Scientist: The target is a Segatella nucleotidyl transferase of the AbiEii/AbiGii toxin family: MLLPDIPSVNIQAYSLETVVAEKFHTMIDRDVLNSRMKDFFDCYQLLTKRDLSDDTLYDAIKATFDNRGLTYNPELQLFTESFATDAARIVRWKAFLKKIQWKEALDFKTVMEVIKERLQPMAERYWGK

The starting binder is a nanobody: ELQLVESGGGLVQAGGSLTVSCAASGHTFSIRTLGWSRQAPGKERELVAVIRFRGSTNYADTVKGRFTISRDNAKNTLYLQMNSLKPEDTAMYYCAAGKPSGDKFDYWGQGTQVTVSG

Predicted starting complex, target first:
């Protein structure tokens, strides 16, 4: 909501940072099996259209990962070049953009570069890497 | 990978003007917060100007009203227009960039020297 004059029943126990954290958890948890292109899109939109400070975002990620019981996956492919350039995944991405009638150029590699650059260090921090 | 290369430094008389530029590589320039820092000999690096990816700007008090930061996303170029230069503006000027939509600077160029005499 744009202005604070709208009292919402929604308390911010579910902040924009928490939305990003939940989508990021799903990306890690499903890894190469994740076919939910909307999650990548929504995460990209939030990361590029909103001011989400690194410290506040990390706190949300830590809370989400703790609550979900996420365990370290040393074989995680999410941040690899092959994940971002997989032909089948790119086909699904383009189909998703067409489905939502997205007008601007936005390739999947760019989406994953943003996600990787911003969120990979936070996952590494969480796992102590 | 993001690379930043500054240019346009030089020797300028006090009261003069100079523009320094920063060319950036990469495809995510437009969604990064960018800035200029400077370091004079024997001093700590000082943040001079910031332009956020959504366009808002901030300036150090010592340069406010004299310096203008701007960006050209089509050319992947950041600028600092420096007017009414003073000898105390003499420093190495560094272009800086953050991660996409980040709130900290993570990448720096090699710098360009600005020397103000008189």
């Amino acid at each position: 909501m744009l202005l604070p004059d709208i009292p919402s029943v929604n308390i911010q126990a579910y902040s924009l940072e928490t939305v990003v954290a939940e989508k990021f958890h799903t990306m890690i948890d499903r890894d190469v099996l994740n076919s939910r292109m909307k999650d990548f899109f929504d995460c990209y939109q939030l990361l590029t259209k909103r001011d989400l400070s690194d410290d506040t975002l990390y706190d949300a990620i830590k809370a989400t990962f703790d609550n979900r019981g996420l365990t370290y996956n040393p074989e995680l492919q999410l941040f690899t070049e092959s994940f971002a350039t997989d032909a089948a995944r790119i086909v699904r991405w383009k189909a998703f953009l067409k489905k939502i009638q997205w007008k601007e150029a936005l390739d999947f590699k760019t989406v994953m570069e943003v996600i990787k650059e911003r969120l990979q260090p936070m996952a590494e921090r969480y796992w102590g890497k | 990978e993001l690379q930043l290369v500054e240019s346009g430094g030089g020797l300028v008389q006090a009261g003069g003007s100079l523009t320094v530029s920063c060319a950036a590589s990469g495809h995510t320039f437009s969604i990064r917060t960018l800035g200029w820092s400077r370091q004079a000999p024997g001093k700590e690096r000082e943040l001079v100007a910031v332009i956020r990816f959504r366009g808002s700007t901030n300036y150090a008090d010592t340069v406010k009203g004299r310096f203008t930061i701007s960006r050209d996303n089509a050319k992947n170029t950041l600028y600092l227009q420096m007017n009414s230069l003073k000898p105390e503006d003499t420093a190495m000027y560094y272009c800086a960039a953050g991660k996409p939509s980040g709130d900290k600077f993570d990448y720096w160029g090699q710098g360009t020297q600005v020397t103000v005499s008189g």

Where does it sit?

Colleague: Across the target's R50–S53 loop, the helical residues flanking it, and a helical stretch from T110 to P121. The site is rich in charged residues, and all three of the binder's CDR loops reach it. Numbering is sequential along each chain, without an antibody scheme. Structures and binding changes alike are computed, not measured in a lab.

Scientist: In the binder's CDR3, S101 hydrogen-bonds to target L47's backbone and, through its own backbone, to target R118. Binder Y107 hydrogen-bonds to target E117. Does S101Y+Y107N improve predicted binding?

Colleague: No, it is predicted to be far worse than the start. No reliable pose emerges, and neither replacement can be blamed alone.

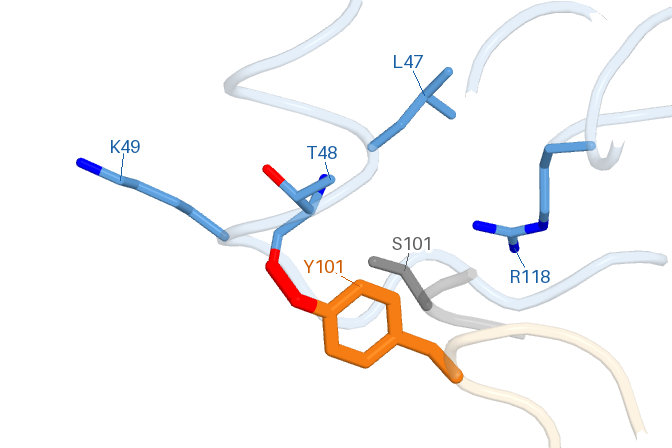
S101Y near target L47, T48, K49 and R118, with the old side chain gray, the new one orange and target residues blue. In every panel, a dashed line is a polar contact in that particular model; the description keeps to bonds found in a majority of the models.

Scientist: S101G alone removes the hydroxyl that reaches target L47. Can it out-bind the start?

Colleague: Yes, it is predicted to, and it becomes the working design. G101 loses the L47 bond but keeps the backbone bond to target R118. Glycine may let the loop settle more comfortably where space is tight.

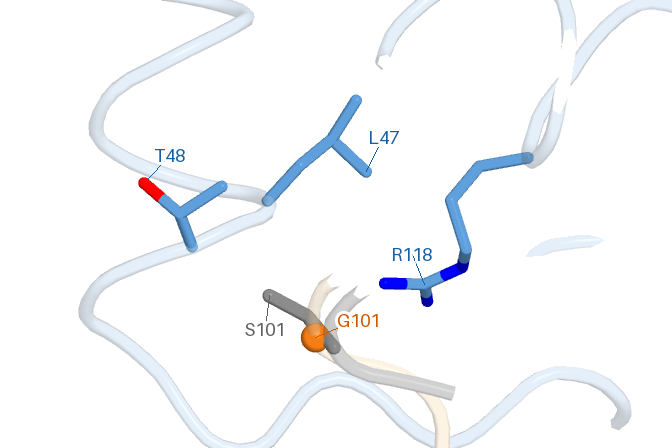
S101G with target L47, T48 and R118.

Scientist: CDR1's T33 has no steady contact, while CDR2's R54 salt-bridges target D51 and hydrogen-bonds to target K49's backbone. Is T33N+R54Y expected to be less sticky?

Colleague: No, it is predicted to be stickier, so both replacements carry forward. N33 grazes D51, while Y54 rests against it and hydrogen-bonds to it. That packing may outweigh the lost salt bridge, though this step cannot apportion the credit.

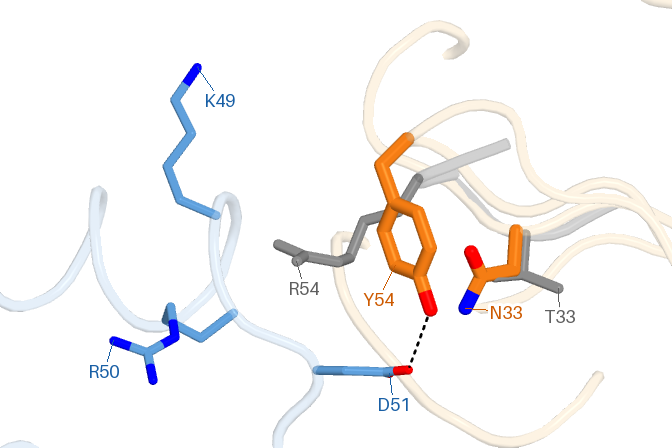
T33N+R54Y with target K49, R50 and D51.

Scientist: CDR1's R32 forms a salt bridge with target E117. Is the R32K version a better predicted binder than the working design?

Colleague: No, a far poorer one, with no dependable pose. Lysine keeps the charge, so arginine's reach or its broad hydrogen-bonding group probably matters.

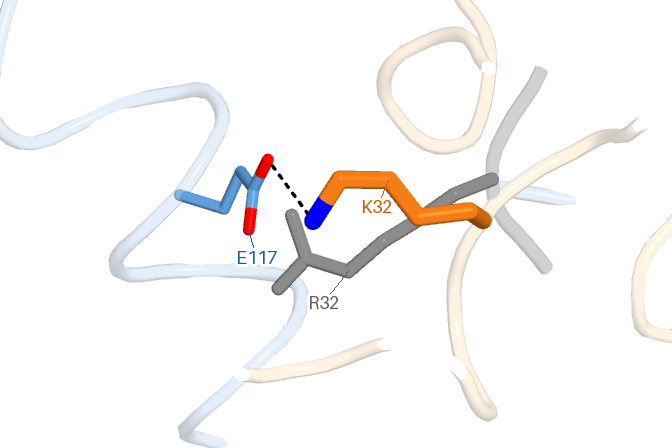
R32K with target E117.

Scientist: Binder G101 holds target R118 through its backbone. Does G101D improve predicted binding?

Colleague: No, it is far worse, and the binder cannot be placed with confidence. Aspartate might seem suited to a nearby arginine, but it may crowd the loop or bury a charge.

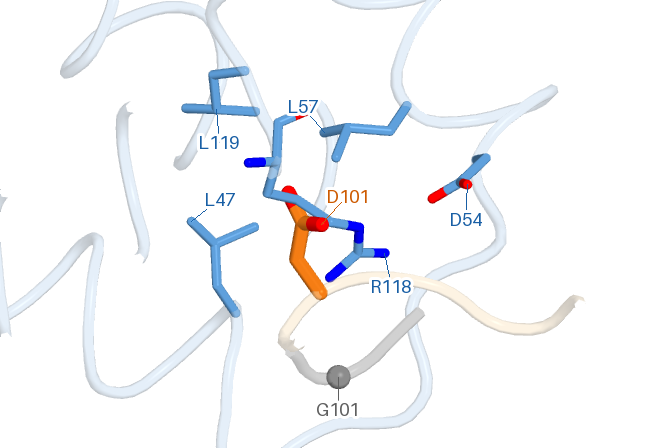
G101D laid onto the earlier design's pose, with target L47, D54, L57, R118 and L119.

Scientist: CDR1's I31 rests against target T48. Can I31E out-bind the working design?

Colleague: No, it is predicted to fall far short. No trustworthy pose is available, but a carboxylate probably pays heavily for shedding water where a nonpolar side chain fits.

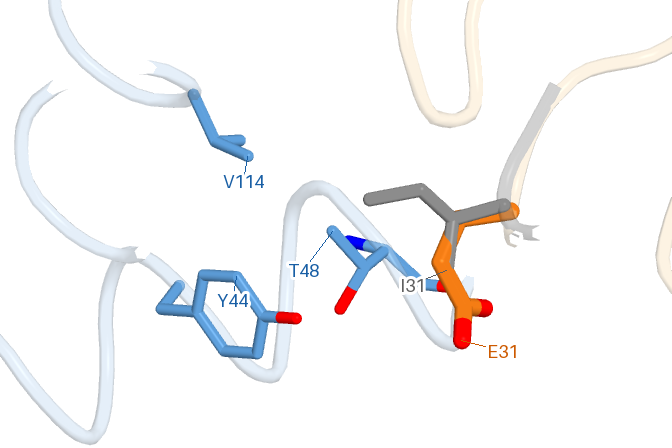
I31E laid onto the earlier design's pose, with target Y44, T48 and V114.

Scientist: Back at binder G101, with its backbone bond to target R118, does G101W reduce predicted stickiness?

Colleague: Yes, it does. The binder adopts a different pose, with W101 lying against target E117 and R118. The ring presumably cannot fit the previous arrangement.

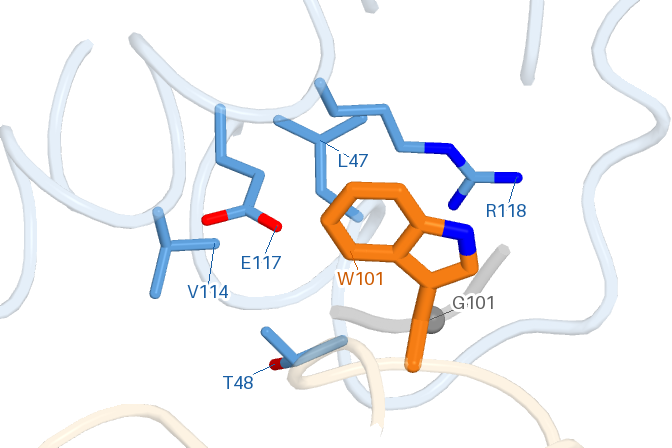
G101W with target L47, T48, V114, E117 and R118.

Scientist: Binder Y54 both leans on target D51 and hydrogen-bonds to it. Is the Y54L version the better binder?

Colleague: Yes, by prediction, and it becomes the working design. L54 still nestles against D51, without the hydrogen bond. Fit seems to matter more here than polar pairing, perhaps because binder R52 already salt-bridges D51.

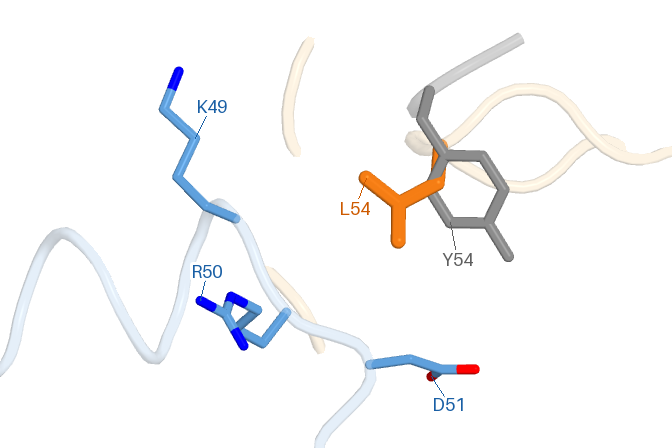
Y54L with target K49, R50 and D51.

Scientist: Next door in CDR2, F53 sits against target T48. Does the nanobody bind better with F53W?

Colleague: No, the prediction is far worse. W53 contacts target T48 and K49, but binder H27 loses its hydrogen bond and packing with target T110. The larger ring may gain locally while prying CDR1 away.

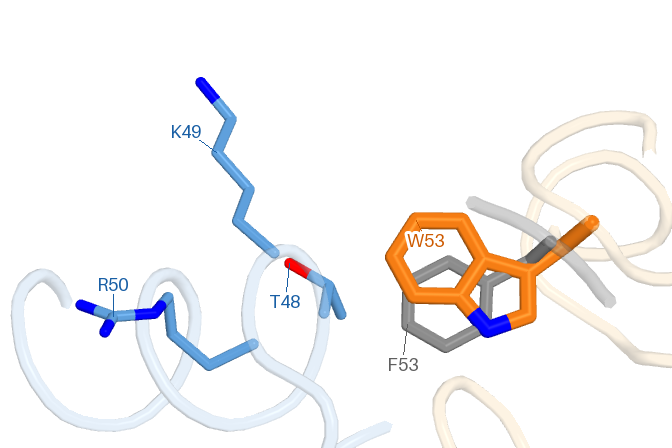
F53W with target T48, K49 and R50.

Scientist: CDR3's D103 touches target S53 and hydrogen-bonds to target D54's backbone, close to that residue's like charge. Binder Y107 bonds to target E117. Can D103E+Y107V out-bind the working design?

Colleague: No, its predicted binding falls far short, with no reliable pose. A longer acid might spoil the backbone bond, and valine lacks tyrosine's hydroxyl, but their effects cannot be separated.

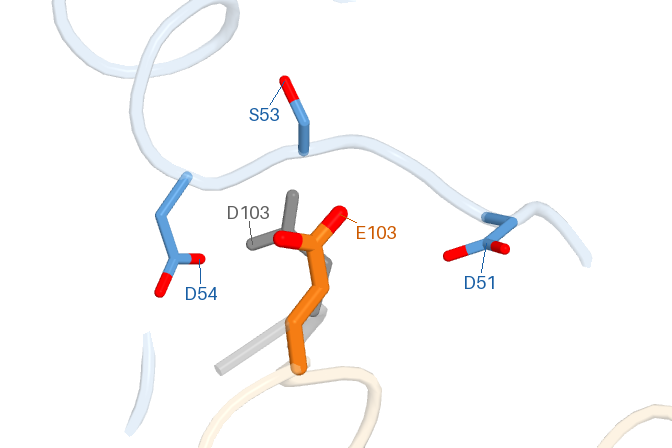
D103E with target D51, S53 and D54.

Scientist: With L54 now in the binder, G101 still bonds to target R118. Does G101D make this version less sticky?

Colleague: Yes, far less in the prediction. The pose changes, with D101 hydrogen-bonding to target Y44 and touching target L106 and T110. Its relocation suggests again that aspartate fits poorly in glycine's place.

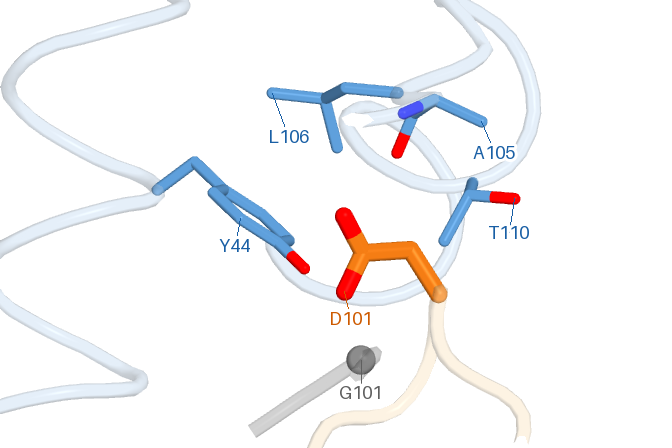
G101D, with the old binder laid onto the new pose, beside target Y44, A105, L106 and T110.

Scientist: Binder Y107 hydrogen-bonds to target E117, and Y107F removes just its hydroxyl. Is that a better binder?

Colleague: No, it is predicted to be poorer. F107 only brushes E117, which suggests that the hydrogen bond contributes something the ring alone cannot.

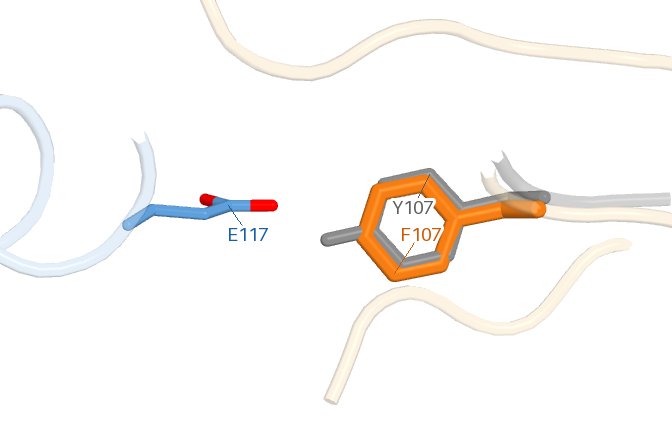
Y107F with target E117.

Scientist: I31L swaps the binder's isoleucine against target T48 for an isomer. Does predicted binding improve?

Colleague: No, it is far worse. L31 still meets T48, so the contacts do not explain the drop. With glutamate also disfavored, isoleucine's particular branching may matter.

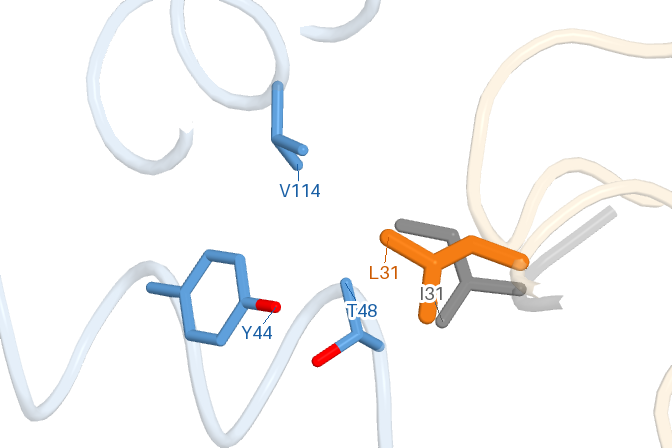
I31L with target Y44, T48 and V114.

Scientist: Binder L54 rests on target D51, and CDR3's K104 salt-bridges target D55. Can L54K+K104G out-bind the working design?

Colleague: No, it is computed to fall far short. K54 merely skims target K49 and D51, and G104 makes no steady contact. The pose shifts, and binder H27 loses its hold on target T110 and E113. Lost packing, the lost salt bridge or both could be responsible.

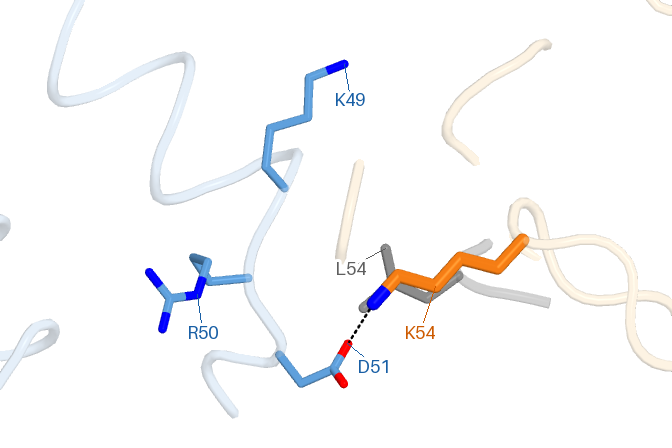
L54K with target K49, R50 and D51.

Scientist: K104D alone reverses the binder charge paired with target D55. Is it expected to be less sticky?

Colleague: Yes, far less. The salt bridge disappears, D104 sits near target D54, and binder H27 no longer packs against target T110. Repulsion from this acidic patch probably compounds the lost pairing.

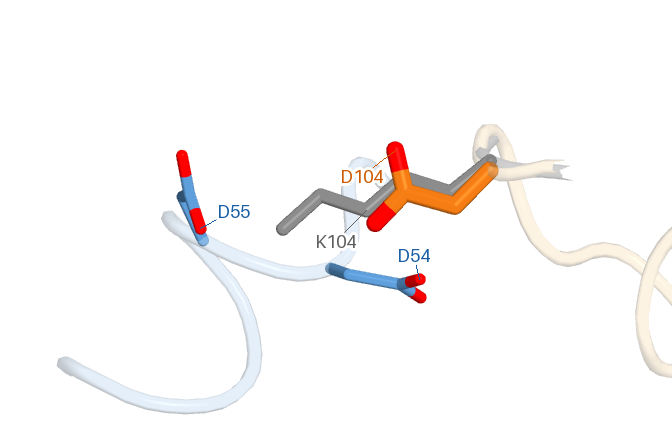
K104D with target D54 and D55.

Scientist: Which design ranks highest overall?

Colleague: The one carrying T33N+R54L+S101G, predicted to bind far better than the start, with a confidently modelled interface: ELQLVESGGGLVQAGGSLTVSCAASGHTFSIRNLGWSRQAPGKERELVAVIRFLGSTNYADTVKGRFTISRDNAKNTLYLQMNSLKPEDTAMYYCAAGKPGGDKFDYWGQGTQVTVSG

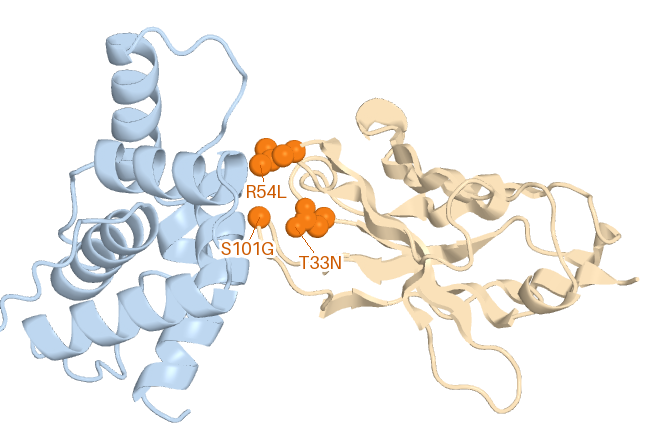
The whole final complex, with the target pale blue, the binder pale orange and side chains differing from the start as orange spheres.

Scientist: What does this target want from a binder?

Colleague: The predictions favor positive partners for its acids: binder R32 for target E117, R52 for D51, and K104 for D55. They also favor binder Y107's hydroxyl toward E117. Nonpolar packing appears shape-specific, with binder I31 and F53 on target T48, and leucine at binder position 54 against D51. At binder position 101, glycine does best among the residues tried, leaving its backbone to engage target R118.

The modelled interface also includes binder H27 on target T110 and E113, binder K99 and P100 further along that helix, and binder D103 at target S53 and D54. Like binder R52 and N33, these are not tested individually.

The predictions argue against bulk or an acid at binder position 101, acids at 31 or 104, and a larger ring at 53. They also disfavor the seemingly conservative R32K, I31L and Y107F, so matching charge or general character is not enough without the shape and hydrogen-bonding groups that fit.